The target is a type II toxin-antitoxin system RelE/ParE family toxin from Lachnospiraceae.

Target sequence: MFGGNAALATSLFARINAMQQASVIKDIVMMPTFHFHKLSGNMDGFFAIDVKTRRDLWRIIIQPLDENEEPYDPCNIDEIAGVVRIVEVKEVSKHYE

Starting minibinder: MIIRLGNLNGDLSFAFPIKLSDGKKYNVIRMVFEDGKLSVFFIKKNGSIAEKYEIDSSSIKFKSDEKGISFITDKFLFEIKDDELLVERLN

The predicted pose of the binder on its target:
Amino acid sequence: MFGGNAALATSLFARINAMQQASVIKDIVMMPTFHFHKLSGNMDGFFAIDVKTRRDLWRIIIQPLDENEEPYDPCNIDEIAGVVRIVEVKEVSKHYE
Amino acid sequence: MIIRLGNLNGDLSFAFPIKLSDGKKYNVIRMVFEDGKLSVFFIKKNGSIAEKYEIDSSSIKFKSDEKGISFITDKFLFEIKDDELLVERLN
């Protein structure tokens, strides 16, 4: 019973650590197991990575920030991924959609 | 990269064995991130809050090695190993 929750907690902290050790957001975008993807609608400019697996539905919601710690507007990840060095974690939640 | 947690709103609960270095045991740790702070609640088996701490989220440092994940704050060292959370008080 606790193994599933412990595995989620371990993976969450490992993913946060991996993001702290990454040089730029492109390093995260290129990690296939993270399933980095853009969110849409009212979440434009936000992105998600898996906490552990796609099937457990837990996500880390992140927003890239510029050197002034402001969101990019427009946020074109293909143009900025190589230079983004600041990321804000907006939410860690179970994603149902 | 620099990872900001200051605008994170949410409540995270982890259910796994929690053991303090002084031998106390808890069933749940609840972490609430709000406005640059991390509130940590150690929760007894009956659901009551046994201990509560407030930690500046900017003081949190993470590391991982072959044995597991750990992170340190100004008040605690947390180690997640073999489905247990080990906690050492620093003050």
């Amino acid at each position: 019973m606790f193994g599933g929750n412990a595995a989620l907690a371990t993976s969450l902290f490992a993913r946060i650590n991996a993001m702290q050790q990454a040089s730029v957001i492109k390093d995260i975008v290129m990690m296939p197991t993270f399933h980095f993807h853009k969110l849409s609608g009212n979440m434009d400019g936000f992105f998600a990575i898996d906490v552990k697996t796609r099937r457990d539905l837990w996500r880390i919601i992140i927003q890239p920030l510029d050197e002034n710690e402001e969101p990019y507007d427009p946020c074109n990840i293909d143009e900025i991924a190589g230079v983004v060095r600041i990321v804000e974690v907006k939410e860690v939640s179970k994603h149902y959609e | 990269m620099i990872i900001r947690l200051g605008n994170l709103n949410g409540d995270l609960s982890f259910a796994f064995p929690i053991k303090l270095s002084d031998g106390k045991k808890y069933n749940v740790i609840r972490m609430v991130f709000e406005d640059g702070k991390l509130s940590v609640f150690f929760i007894k088996k009956n659901g009551s809050i046994a201990e509560k701490y407030e930690i500046d989220s900017s003081s949190i440092k993470f590391k991982s090695d072959e044995k597991g994940i750990s992170f340190i704050t100004d008040k605690f060292l947390f180690e997640i190993k073999d489905d247990e959370l080990l906690v050492e008080r620093l003050n």

Every structure, gain, loss and neutral effect described here is a computational estimate rather than a measurement.

## Round 1

The starting binder has no reliable placement on the target, so its contacts are unknown. Does the loop swap A15→S make it stick better?

No, predicted binding stays roughly where it was. The added hydroxyl leaves the placement unresolved, and the start remains the working design.

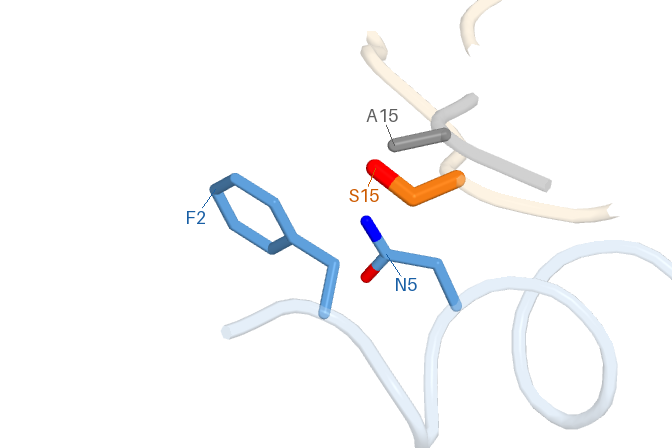
A15→S near target F2 and N5, with the old side chain gray, the new one orange and target residues blue. Here and below, any dashes link polar atoms that lie close in one sampled model; only those that persist from model to model count as bonds in the text.

## Round 2

Is I3→V, in the unplaced binder's first strand, a good or bad idea for binding?

Neither, really: computed binding holds steady. This variant can be placed, with its smaller valine against target M19, Q20 and V87, but the swap is not kept.

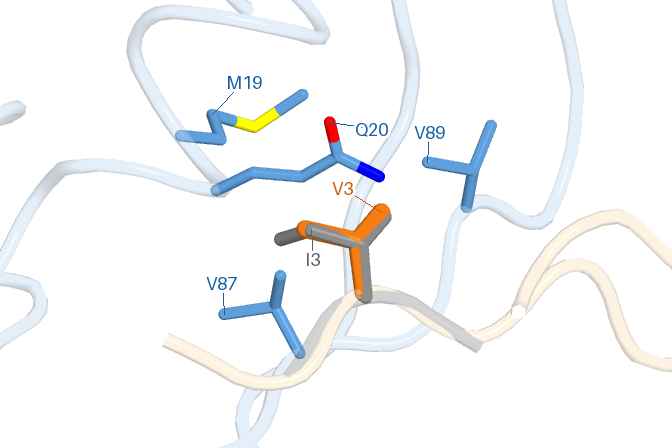
I3→V with target M19, Q20, V87 and V89.

## Round 3

Would I2→Y, next door and also without known partners, compromise the binder's hold?

Unlikely; the modelled hold stays about the same. The aromatic ring brings no definite binding position, and I2 stays.

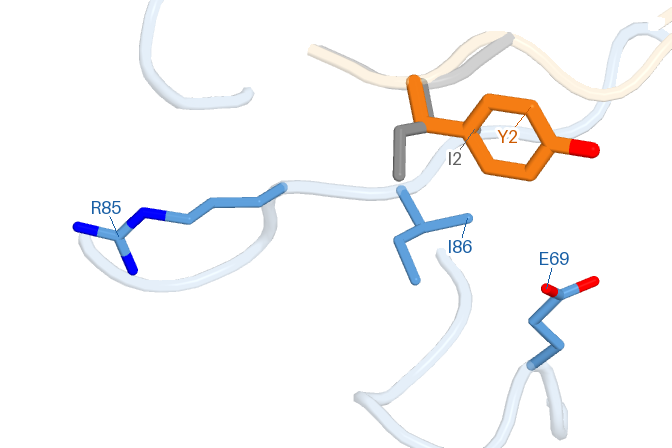
I2→Y with target E69, R85 and I86.

## Round 4

Does F14→V, in the still unplaced binder's second strand, weaken or strengthen binding?

Neither; the prediction is about level. Contacts remain uncertain, and the working design keeps its phenylalanine.

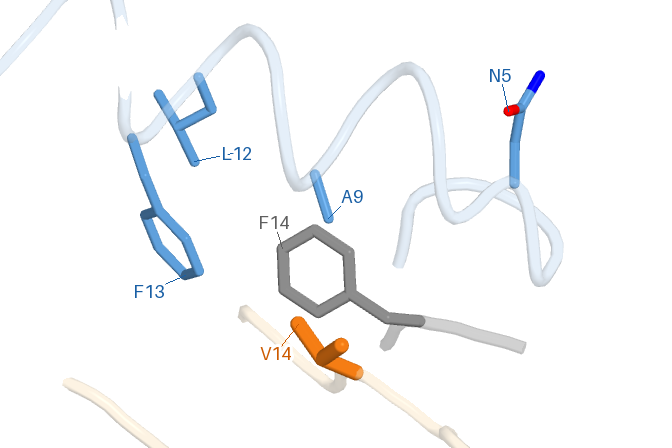
F14→V with target N5, A9, L12 and F13.

## Round 5

If we introduce M1→E/F16→L, at loop positions with no established contacts, should the binder improve?

No, expect a decline. The variant cannot be placed either, and both swaps are dropped. Losing hydrophobic surface may hurt, but their effects cannot be separated.

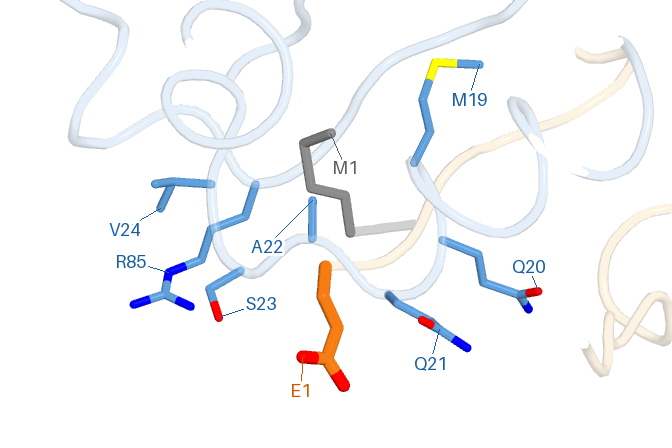
M1→E with target M19, Q20, A22, V24 and R85.

## Round 6

Does R4→M/F62→L/D83→E, changing three residues whose partners are unknown, make the binder stick better?

No, predicted binding worsens, and the swaps are discarded. With no trustworthy structure and three simultaneous changes, the cause stays open.

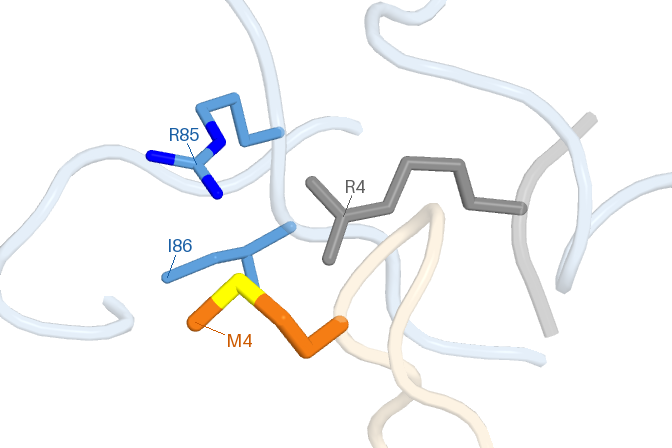
R4→M near target R85 and I86, with the old binder laid onto the new pose.

## Round 7

Is N7→S/G10→S/S13→E, along a loop and strand with no defined contacts, a good or bad idea?

A good idea: predicted affinity rises, and this becomes the working design. Binder S7 hydrogen-bonds to target E88, and S10 to the backbone of target V92, while E13 pairs backbone to backbone with target G3. The small hydroxyls may help seat this stretch, though no swap is tested alone.

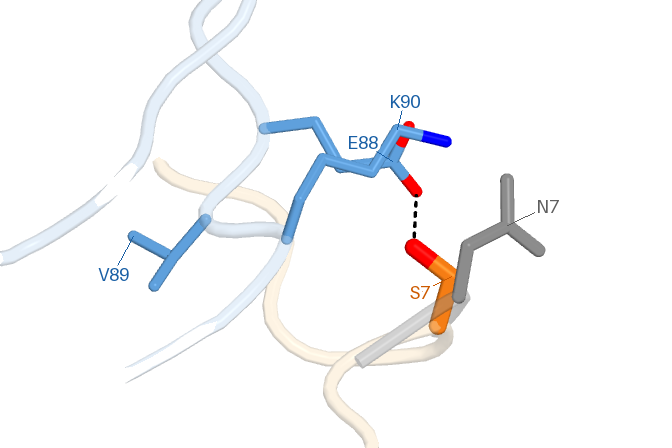
N7→S with target E88, V89 and K90.

## Round 8

Binder N9 grazes target K90, and binder L12 rests against target F2 and V92. Would N9→S/L12→F compromise the hold?

Unlikely; the hold is predicted to tighten, and both swaps carry forward. S9 makes a backbone hydrogen bond with target K90, and F12 lies against target L12 and V92. Binder S7 gains hydrogen bonds to target E88 and K90, and binder A15 to target G4. The ring may fill a hydrophobic patch while serine settles the loop, but either could account for the gain.

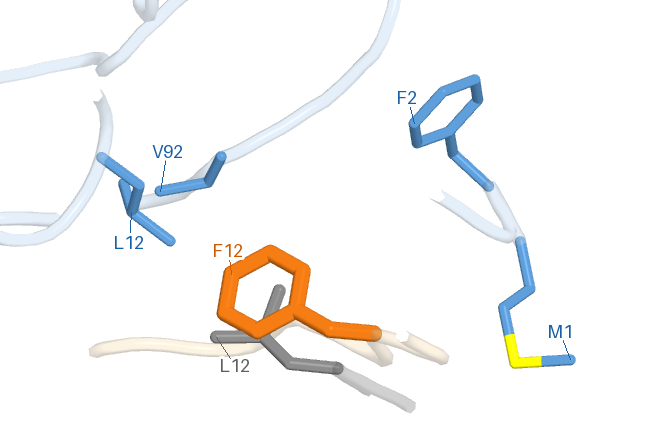
Binder L12→F with target M1, F2, L12 and V92.

## Round 9

Binder S64 only brushes N17 on a target helix. Does S64→E weaken or strengthen binding?

It strengthens modelled binding and joins the working design. The glutamate merely skims target A14 and N17, which explains little. Binder I69 gains contact with target T10, so the benefit may be indirect.

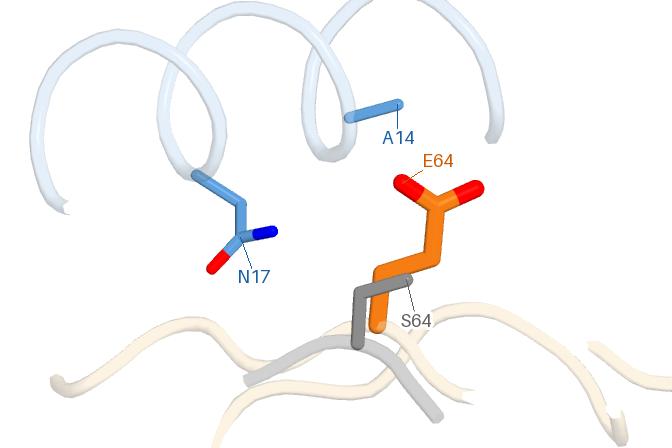
S64→E with target A14 and N17.

## Round 10

Binder I3 nestles against target M19 and Q20. If we introduce I3→A, should we expect improvement?

No, expect a steep decline, so I3 stays. Alanine reaches the same residues, and binder R4 gains a salt bridge with target E88, but hydrogen bonds to target K90 and F2 disappear elsewhere. Since valine is tolerated in the starting design, this position may need a branched hydrophobic side chain to seat the strand.

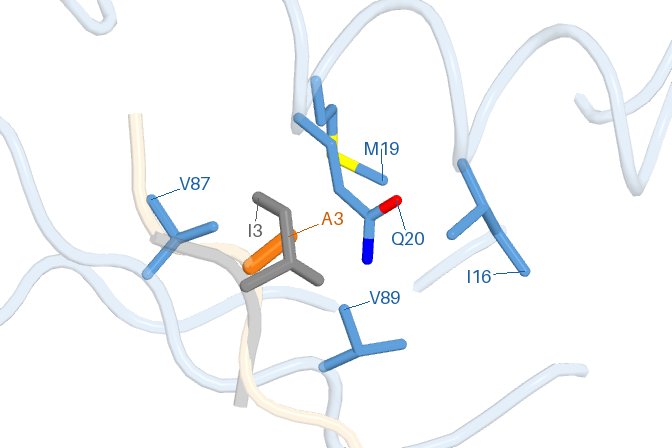
I3→A with target I16, M19, Q20, V87 and V89.

## Round 11

Binder K63 has only glancing contact with target N17. Does K63→L make the binder stick better?

No, computed binding gets worse, and lysine is retained. Leucine is just as marginal against target N17, and binder F14 loses contact with target G4. The local contacts offer no clear explanation.

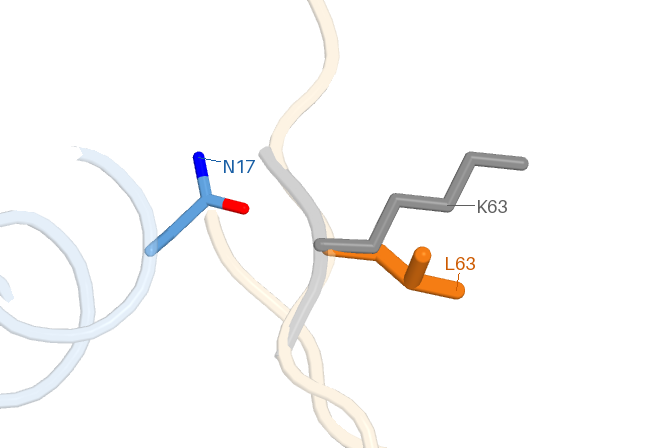
K63→L with target N17.

## Round 12

Binder F71 leans on the target's helical F13. Is F71→M a good or bad idea?

A good idea; predicted affinity rises, and the swap is adopted. Methionine still meets target F13, and its flexible chain may fit that ring more comfortably. Elsewhere, binder G6 and S7 add contacts with target E88, while a backbone bond to target G3 replaces those to target F2 and G4.

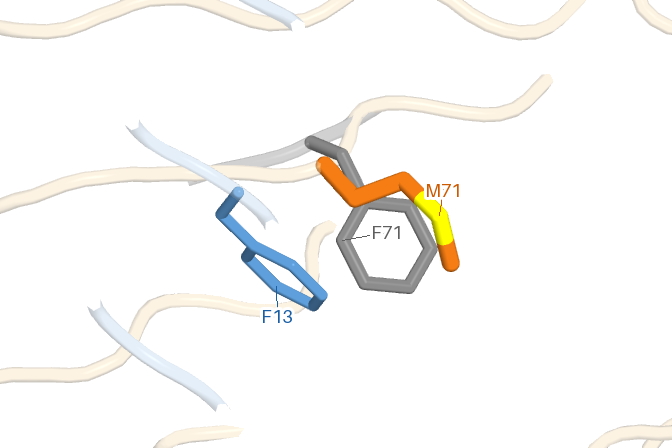
F71→M with target F13.

## Round 13

Binder R4 forms a salt bridge with target E69, lies against E88 and pairs with the backbone of V87 and V89. Binder K61 hardly reaches target Q20. Would R4→Y/K61→R compromise the hold?

Yes, severely in the prediction, so neither is kept. Tyrosine preserves the backbone pairing and contacts target E69, I86 and E88, but a hydrogen bond replaces the salt bridge. Binder G6 loses its bond to target E88, and R61 stays peripheral. Removing a positive charge beside two glutamates is a plausible cause, though the paired swap leaves doubt.

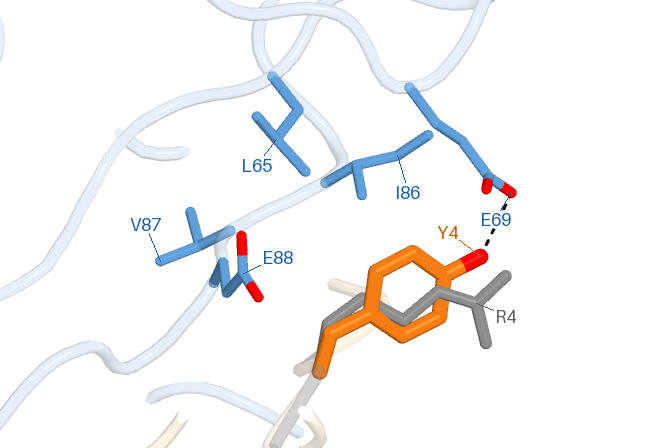
R4→Y with target E69, I86, V87 and E88.

## Round 14

Does R4→I alone, replacing the arginine that bridges to target E69, weaken or strengthen binding?

It weakens predicted binding sharply, and R4 stays. The binder can no longer be placed reliably. Every variant with an uncharged residue here, whether methionine, tyrosine or isoleucine, fares worse, suggesting that arginine's charge and reach suit this acidic patch.

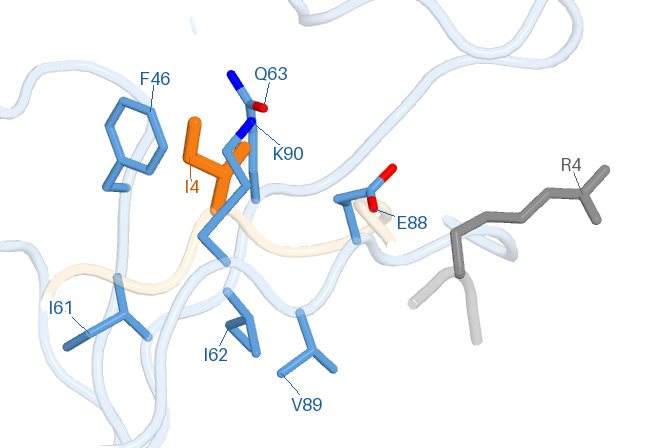
R4→I laid onto the earlier design's pose, with target F46, Q63, E88, V89 and K90.

## Round 15

Binder E64 skims target N17, while I80 sits against target A9, T10 and F13. If we introduce E64→H/I80→V, should the binder improve?

No, expect a large decline; the working design is unchanged. Histidine still only grazes target N17, and valine retains just target F13. Backbone bonds to target G3 vanish, although contacts with target V92 and N17 appear elsewhere. Valine may be too short to cover the helix face, but histidine could share the blame.

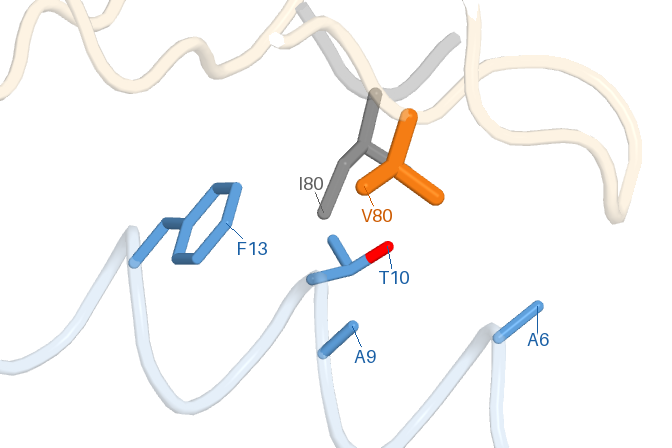
I80→V with target A6, A9, T10 and F13.

## Round 16

Binder S9 pairs with the backbone of target K90, and I69 spans target T10, F13, A14 and N17. Does S9→Q/I69→M make the binder stick better?

No, modelled binding is much worse, and both swaps are dropped. Glutamine keeps the backbone bond, but methionine meets only target F13 and A14. The binder's second strand also loses contacts with target F2, G3 and F13. Branched isoleucine may fit the helix better, though neither swap is isolated.

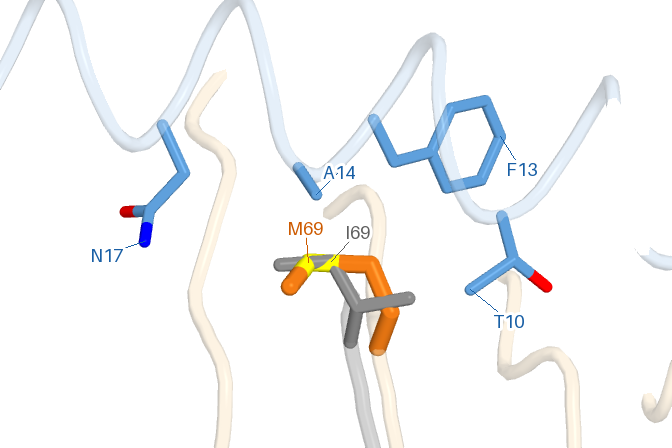
I69→M with target T10, F13, A14 and N17.

## What does this target want?

The best design carries N7→S/N9→S/G10→S/L12→F/S13→E/S64→E/F71→M. It is predicted to bind far better than the start, with a confidently modelled interface.

Final sequence: MIIRLGSLSSDFEFAFPIKLSDGKKYNVIRMVFEDGKLSVFFIKKNGSIAEKYEIDSSSIKFKEDEKGISMITDKFLFEIKDDELLVERLN

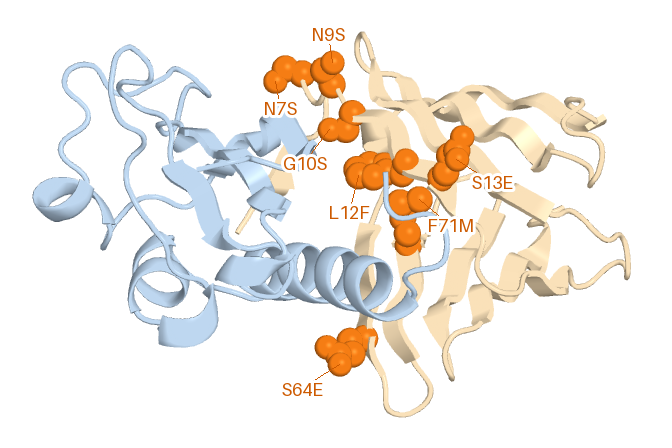
The final complex, with the target pale blue, the binder pale orange and side chains that differ from the start as orange spheres.

The predictions favor a binder whose first residues pair with the target backbone from R85 to V89. Binder M1 and I3 supply hydrophobic bulk near target M19, and R4 offers a positive charge to target E69. Small polar serines at binder positions 7, 9 and 10 extend the hydrogen bonding along target E88, K90 and V92, although their individual value is untested.

Binder aromatics F12, F14 and F16 cover the target's N-terminal loop and adjoining helix, while hydrophobic F62, I69, M71 and I80 surround target F13. Flexible methionine is favored over phenylalanine at binder position 71, and glutamate over serine at the peripheral position 64.

The predictions argue against shrinking binder I3 to alanine, removing the charge of R4 or replacing K63 with leucine. More tentatively, since those swaps come in pairs, they favor keeping M1, F16 and the isoleucines at 69 and 80.